# Shaping a nanobody against a four helix bundle protein

The target is a four helix bundle protein from Candidatus Woesebacteria bacterium RBG_13_36_22.

Target sequence: MIDCFDEVFDEVNKQLELITVTSEGLAESKERAANFLVVEAVLIEYLRQIDGELAKRSSLKDATFANKINRVAGKNITERKINIATDEEYASIRESFEELDALREWVKGHIKIFENAHIMYRGFSREDR

Starting nanobody, numbered sequentially along the chain: QVQLQESGGGLVQAGGSLRLSCAASGYISSDYFTGWYRQAPGKEREFVAAITHSGIAAYADSVKGRFTISRDNAKNTVYLQMNSLKPEDTAVYYCAAEDIRRIFLSYWGQGTQVTVSS

Co-folded model of the target and the binder:
Amino acid sequence: MIDCFDEVFDEVNKQLELITVTSEGLAESKERAANFLVVEAVLIEYLRQIDGELAKRSSLKDATFANKINRVAGKNITERKINIATDEEYASIRESFEELDALREWVKGHIKIFENAHIMYRGFSREDR
Amino acid sequence: QVQLQESGGGLVQAGGSLRLSCAASGYISSDYFTGWYRQAPGKEREFVAAITHSGIAAYADSVKGRFTISRDNAKNTVYLQMNSLKPEDTAVYYCAAEDIRRIFLSYWGQGTQVTVSS
Repeated sequence: MIDCFDEVFDEVNKQLELITVTSEGLAESKERAANFLVVEAVLIEYLRQIDGELAKRSSLKDATFANKINRVAGKNITERKINIATDEEYASIRESFEELDALREWVKGHIKIFENAHIMYRGFSREDR
Repeated sequence: QVQLQESGGGLVQAGGSLRLSCAASGYISSDYFTGWYRQAPGKEREFVAAITHSGIAAYADSVKGRFTISRDNAKNTVYLQMNSLKPEDTAVYYCAAEDIRRIFLSYWGQGTQVTVSS
């Protein structure tokens, strides 16, 4: 699952394009409503996994900071806090956490988009036009 | 390619201790951290502890003070010392090496059973 993010990303973008394309009838609207709900469910499970990885990265970041803060250059705690920002190990963990947090926000935003798209196309699928 | 093999599981009385080992058959670069996860029957897999290549460790709250993760780089092995074991620690324990920057790039062992009887 986690190793397949590129496939999830591609499916999300493909389904996003369909939100604004006029459907060719009630059957297509019904199919889209179902697909948008499936994408939402996949993203919710992905969010659960992201939250687990965030917690772990946060713990490692805090442990790395605590281990290194008294070992980096600096005559006081304030100067060492500035200098730890360039420590390669700490920076790598911090950047990993920040990138994952950004991914979490992207996923949360798309869950909302697909929930709304599902509702919209469910309405379209009930119209006898 | 990295292969991980866990060992050291078994049956132990509550209050007892076990030491798990995770031997790696390939090079684990400084771009990875190694950790332990556990899964009890009917429950989701949960994080237990992790250690960076340089030896910096982090723990789940449920095991802090009882479990200690360590590594021996010469033997390419990571250890989990489990003390003061409780029945709720019963699970299959998995070792994993995970890329620091690519959270979706990881190697997993097959697991070792730990059973803590009351």

Every structure and outcome here comes from computational prediction, and no affinity has been measured.

## CDR3 and its neighbours

Q: Round 1 makes T34V, A58V and I100L. The binder's Thr34 has no stable contact, Ala58 rests on the target's Ser59 and Leu60, and Ile100 packs against Ser92 while making backbone hydrogen bonds to Arg57 and Ser96. Could these mutations weaken the interaction?

A: Unlikely; predicted binding stays similar, and the starting design is kept. Val58 has the same partners. Leu100 adds packing on Ile93 and Ser96 but loses the Arg57 bond, so gains and losses may cancel.

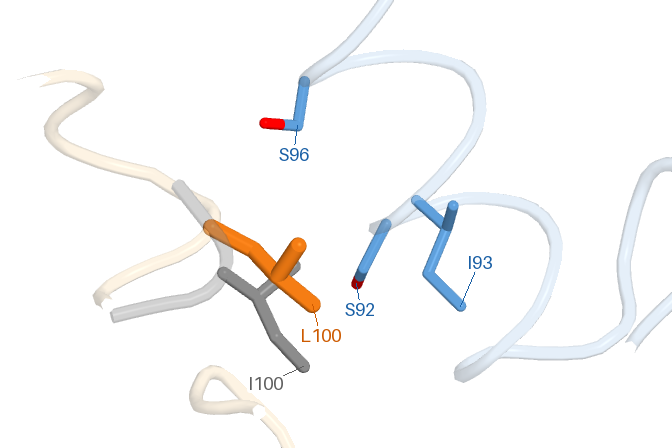
I100L beside the target's Ser92, Ile93 and Ser96, with the old side chain gray, the new one orange and target residues blue. These views use one predicted model apiece and draw its polar contacts as dashes; the text follows the consensus of the predictions, so the two can differ.

Q: Round 2 makes L105R and S106G. The binder's Leu105 grazes the target's Asp3, and Ser106 has no lasting partner. Where does this variant stand against the best design so far?

A: Ahead in predicted binding, so both mutations carry forward. Neither new residue holds a contact, though the binder's Arg101 gains packing on Ser92. That explains little; a change in loop shape or charge may contribute.

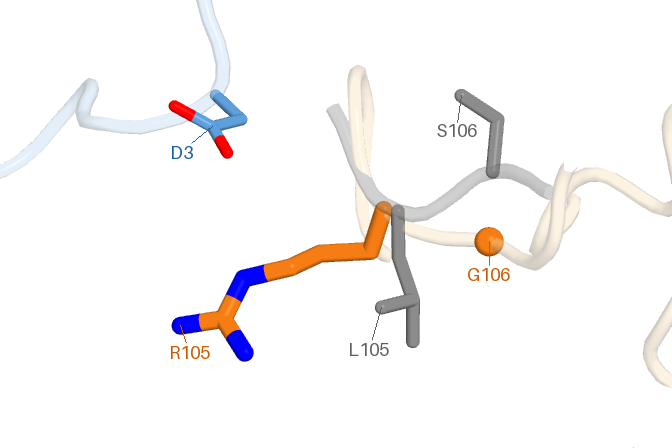
L105R and S106G with the target's Asp3.

Q: Round 3 makes D99R and R101Y. The binder's Asp99 brushes the target's Arg57, while Arg101 lies against Ser92 and forms a salt bridge with Glu95. Does this pair favour or disfavour binding?

A: It strongly disfavours predicted binding, and the variant finds no reliable placement. Tyrosine cannot form the salt bridge, and Arg99 may repel the target's Arg57; either could matter.

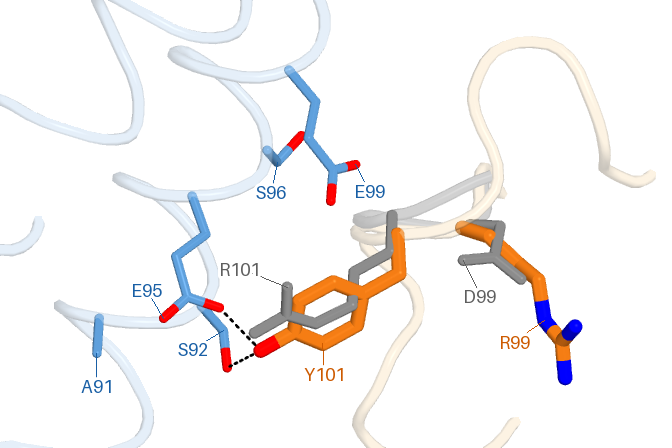
R101Y and D99R with the target's Ser92, Glu95 and Glu99.

Q: Round 4 makes A57G and R101N. The binder's Ala57 skims the target's Ala63, and Arg101 engages Ser92 and Glu95. If the budget covers only improved binders, does this one qualify?

A: It doesn't; predicted binding goes down. Gly57 still skims Ala63, but Asn101 only grazes Met1 and Arg57. Asparagine probably lacks the reach and charge this acidic patch prefers, although the glycine could contribute too.

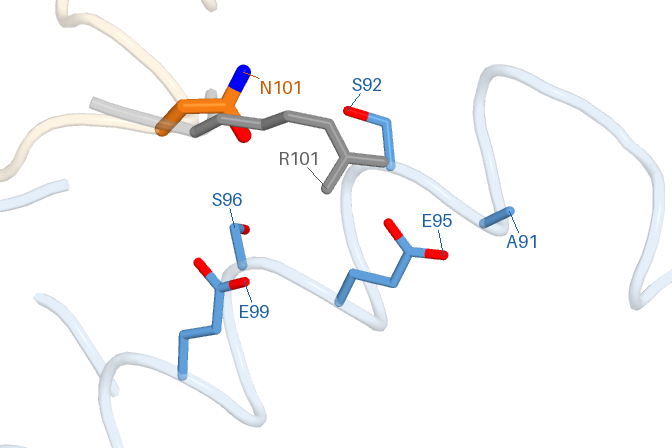
R101N with the target's Ser92, Glu95 and Glu99.

Q: Round 5 makes S54D, E98R and R101I. The binder's Ser54 hydrogen bonds to the target's Glu89, Glu98 pairs with Lys56 near the like-charged Glu53, and Arg101 meets Ser92 and Glu95. What happens to affinity?

A: Predicted affinity falls sharply, leaving no dependable binding position. All three are suspects: Asp54 would face an acid, Arg98 would face a base, and Ile101 has no charge to offer.

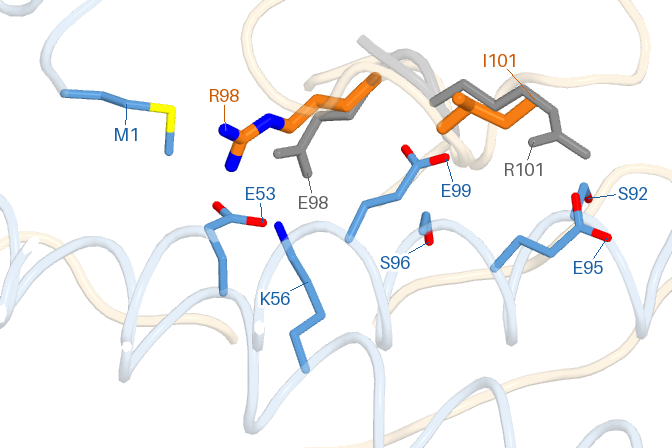
R101I and E98R, overlaid on the earlier design's pose, with the target's Glu53, Lys56 and Glu95.

Q: Round 6 makes E98F, I100V and F104L. The binder's Glu98 pairs with the target's Lys56. Ile100 bonds to Arg57 and Ser96 and packs against Ser92 and Ile93, while Phe104 covers Tyr46, Gln49, Ile50 and Glu53. Stronger or weaker?

A: Much weaker in the prediction, with no convincing fit. Phe98 gives up the salt bridge, and the two smaller side chains may pack less fully.

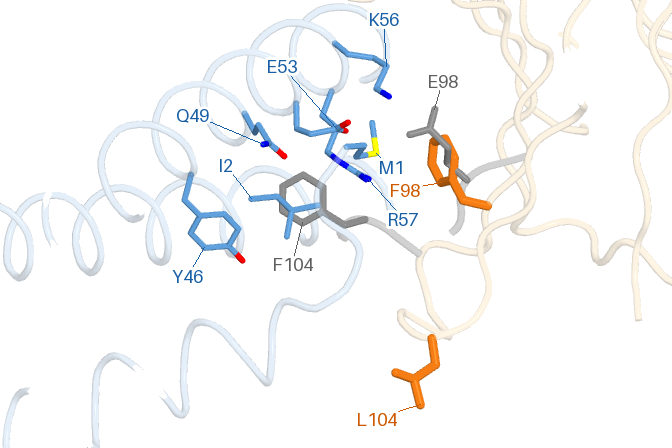
F104L and E98F, overlaid on the earlier design's pose, with the target's Tyr46, Gln49, Glu53 and Lys56.

## Around the target's N-terminus

Q: Round 7 makes A58V, R102N and I103P. The binder's Ala58 sits on the target's Ser59 and Leu60, Arg102 has no stable partner, and Ile103 packs against Leu100. Could these mutations weaken the interaction?

A: Unlikely; they are predicted to strengthen it, and all three join the best design so far. Val58 keeps its partners and Asn102 brushes Arg57. Pro103 packs against Ile2, Arg57 and Leu100 and makes a backbone-to-backbone hydrogen bond with Ile2. The binder's Glu98 gains a bond to the Met1 backbone, while Phe104 leaves Tyr46 and Gln49. Proline's rigid ring may shape the loop to meet the N-terminus, but its effect is not isolated.

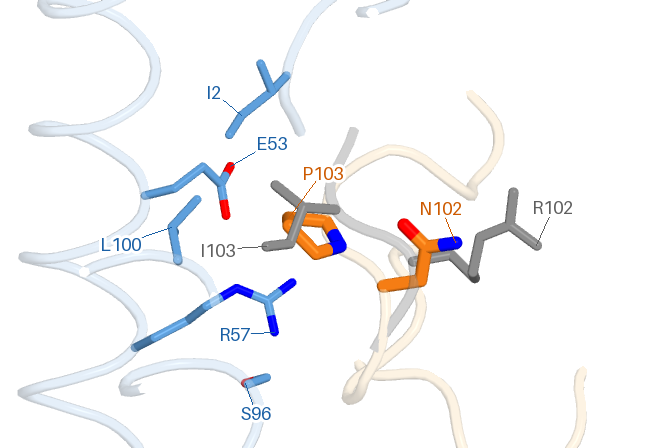
I103P and R102N with the target's Ile2, Arg57 and Leu100.

Q: Round 8 makes R105E and G106S. The binder's Arg105 and Gly106 each lightly touch the target's Met1. Where does this variant stand against the best design so far?

A: Behind in predicted binding. Neither replacement holds a contact, and the binder's Glu98 loses its hold on Met1 and a salt bridge to Arg57. As in round 2, the arginine and glycine pair comes out ahead, perhaps by positioning the rest of CDR3.

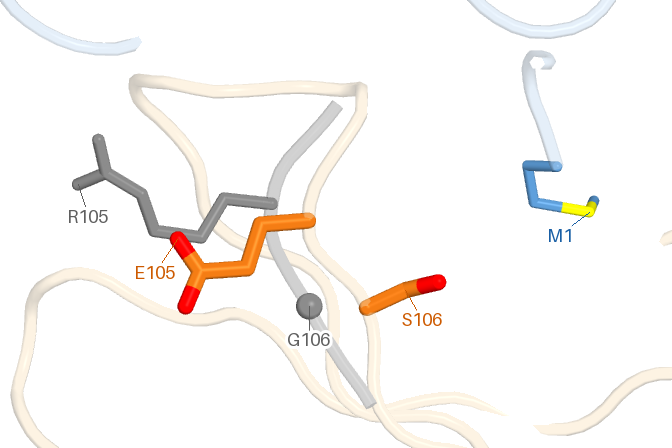
G106S and R105E with the target's Met1.

## The helical face under the CDR loops

Q: Round 9 makes I100L and R101L. The binder's Ile100 contacts the target's Arg57, Ser92, Ile93 and Ser96. Arg101 now forms a salt bridge with Glu88, and both packs and hydrogen bonds with Ser92. Does this pair favour or disfavour binding?

A: It heavily disfavours predicted binding, and the complex cannot be modelled with confidence. Leu100 was tolerated in round 1, so losing the arginine is the likelier cause, though the surrounding loop has since changed.

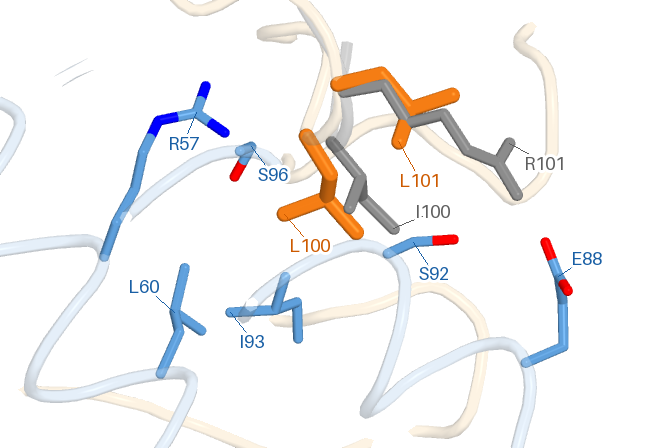
R101L and I100L, overlaid on the earlier design's pose, with the target's Glu88, Ser92 and Ile93.

Q: Round 10 makes I56L and A97V. The binder's Ile56 lies across the target's Ala63, Thr64 and Asn67, and Ala97 grazes Met1. Does this variant qualify as an improvement?

A: It doesn't; predicted binding drops steeply. Leu56 keeps Thr64 and Asn67 but misses Ala63, Val97 still grazes Met1, and the binder's Arg101 loses Glu88. Isoleucine's branching may suit this surface better, but these changes only partly explain so large a drop.

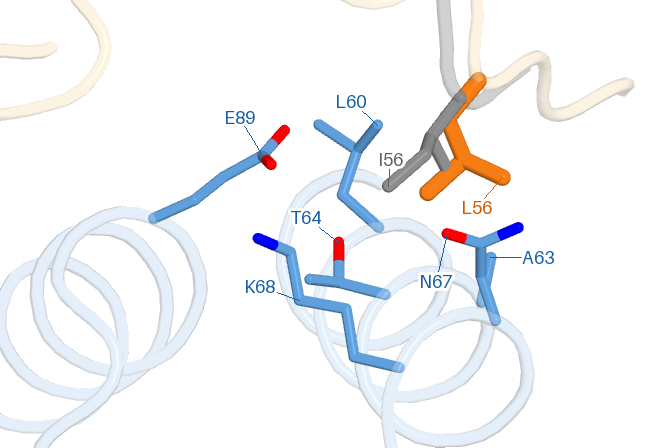
I56L with the target's Ala63, Thr64 and Asn67.

Q: Round 11 makes V58I, E98Y and I100L. The binder's Val58 rests on the target's Ser59 and Leu60. Glu98 holds Met1, Lys56 and Arg57, and Ile100 meets Arg57, Ser92, Ile93 and Ser96. What happens to affinity?

A: Predicted affinity falls a long way, with no trustworthy placement. Two mutations are conservative, so suspicion falls on Tyr98, which cannot balance the target's positive charges.

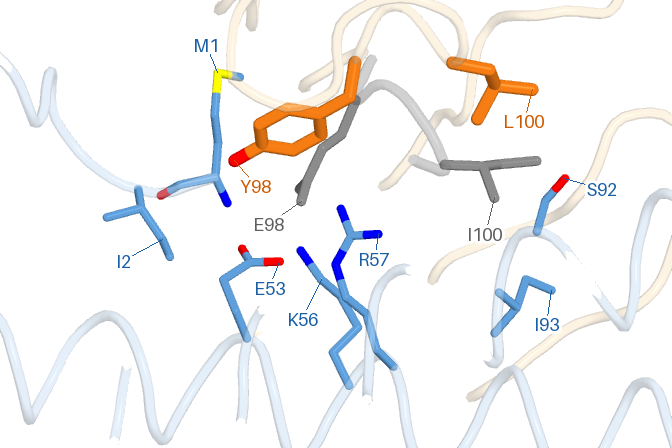
I100L and E98Y, overlaid on the earlier design's pose, with the target's Lys56, Arg57 and Ile93.

Q: Round 12 makes F33V, I100W and F104L. The binder's Phe33 covers the target's Lys56, Arg57 and Leu60, Ile100 packs against Ser92 and Ile93, and Phe104 now touches Ile2, Phe5 and Leu103. Stronger or weaker?

A: Far weaker, by prediction. Val33 reaches only Leu60, and Leu104 loses Leu103. Trp100 retains the backbone bonds but trades Ser92 for Glu89. The salt bridges from Glu98 to Arg57 and Arg101 to Glu88 disappear. Shrinking two aromatics probably leaves gaps, while tryptophan may displace its neighbours.

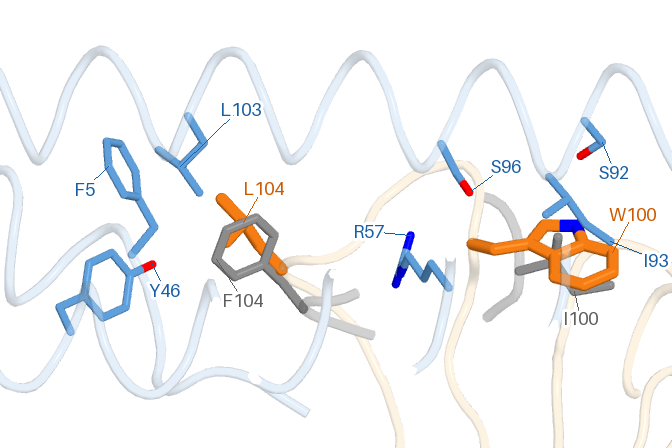
I100W and F104L with the target's Phe5, Ser92, Ile93 and Leu103.

## CDR3 and the patch around Arg57

Q: Round 13 makes E98G and P103A. The binder's Glu98 ties together the target's Met1, Lys56 and Arg57, while Pro103 meets Ile2, Arg57 and Leu100. Could this pair weaken the interaction?

A: Yes, it is predicted to weaken it greatly, and no clear binding position emerges. The salt bridges are no longer possible, and both mutations probably loosen the loop.

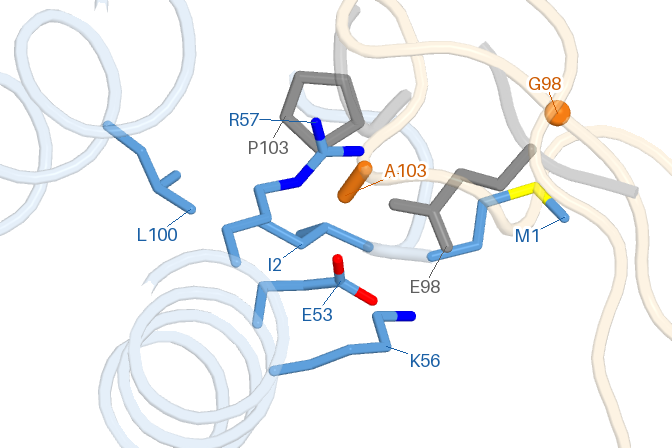
P103A and E98G, overlaid on the earlier design's pose, with the target's Ile2, Lys56 and Arg57.

Q: Round 14 makes D99H and N102L. The binder's Asp99 has a backbone hydrogen bond with the target's Arg57, which Asn102 just brushes. Where does this variant stand against the best design so far?

A: Behind in predicted binding. His99 keeps the bond and Leu102 finds no partner. The binder's Arg101 gains Glu99, and Phe104 gains Ile50 and Glu53, but Glu98 loses its Met1 bond and Glu44 its packing on Arg48. This mixed picture gives no clear cause.

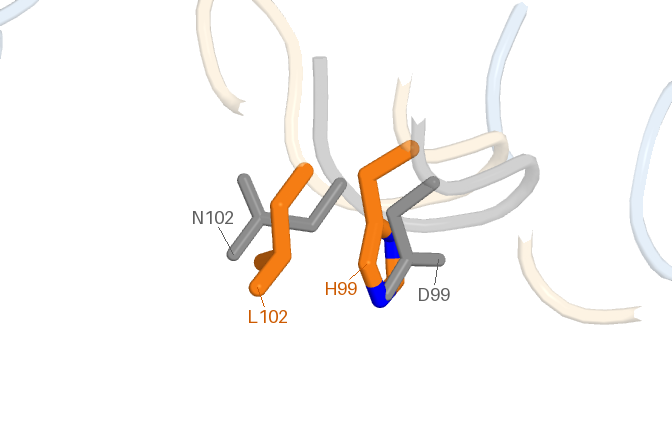
D99H and N102L, with no target residue near enough to draw.

Q: Round 15 makes F33I, E98Q and R105L. The binder's Phe33 covers the target's Lys56, Arg57 and Leu60, Glu98 holds Met1, Lys56 and Arg57, and Arg105 grazes Met1. Do these mutations favour or disfavour binding?

A: They strongly disfavour predicted binding, and the placement becomes uncertain. Glutamine keeps glutamate's shape, which suggests that charge matters at position 98, but losing Phe33 or Arg105 could also be responsible.

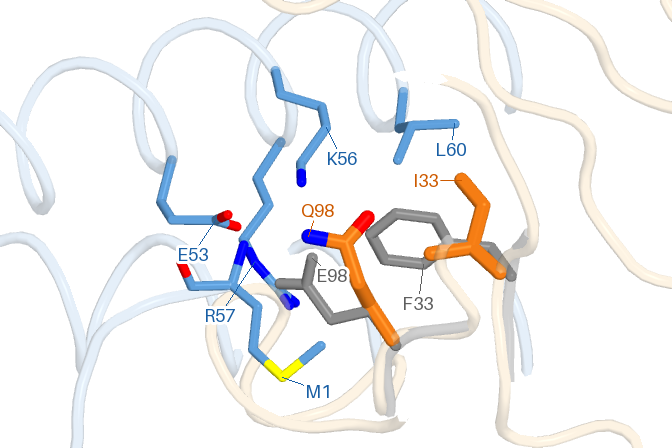
F33I and E98Q, overlaid on the earlier design's pose, with the target's Lys56, Arg57 and Leu60.

Q: Round 16 makes I56M, D99T and Y107K. The binder's Ile56 packs against the target's Ala63, Thr64 and Asn67, Asp99 has its backbone bond with Arg57, and Tyr107 skims Met1. Does this variant qualify as an improvement?

A: It doesn't; predicted binding is far lower, with no credible fit. Flexible methionine may pack less well than isoleucine, and the other mutations may disturb CDR3, but their effects cannot be separated.

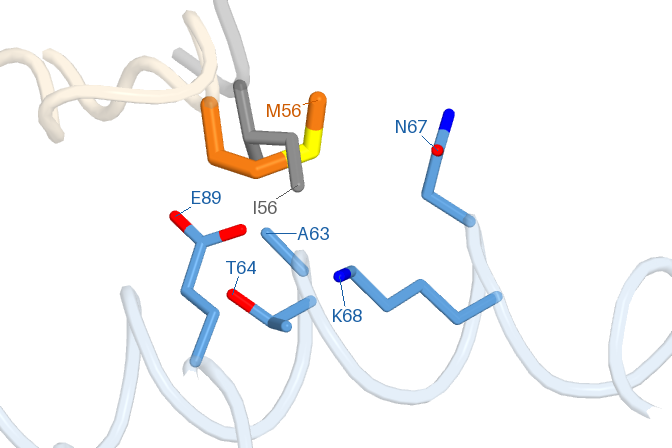
I56M with the target's Ala63, Thr64 and Asn67.

## The whole interface

The best design overall comes from round 7 and carries A58V, R102N, I103P, L105R and S106G. It is predicted to bind far better than the starting nanobody, with moderate confidence in the modelled interface.

Final sequence: QVQLQESGGGLVQAGGSLRLSCAASGYISSDYFTGWYRQAPGKEREFVAAITHSGIAVYADSVKGRFTISRDNAKNTVYLQMNSLKPEDTAVYYCAAEDIRNPFRGYWGQGTQVTVSS

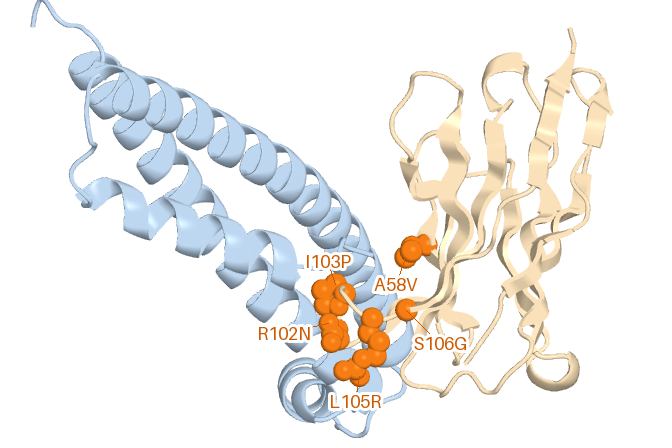
The final complex, with the target pale blue, the binder pale orange and side chains that differ from the start as orange spheres.

What does this target want? The predictions favour an acidic Glu98 facing the target's Lys56 and Arg57, and a long, basic Arg101 reaching the acids around Ser92. Every variant replacing either fares worse, though always with other mutations present.

They also favour nonpolar packing: aromatic Phe33 over Lys56, Arg57 and Leu60, branched Ile56 on Ala63, Thr64 and Asn67, medium-sized Ile100 on Ser92 and Ile93, and Pro103 and Phe104 against Ile2. Arg105 and Gly106 seem to help indirectly. On the polar side, the binder's Thr52 and Ser54 hydrogen bond to the target's Glu89, Tyr37 bonds to Lys56, and Glu44 pairs with Arg48.

The predictions argue against neutralising or reversing the charges at binder positions 98 and 101, shrinking the aromatics, adding bulk at 100, or assuming that a similar side chain can stand in for Ile56.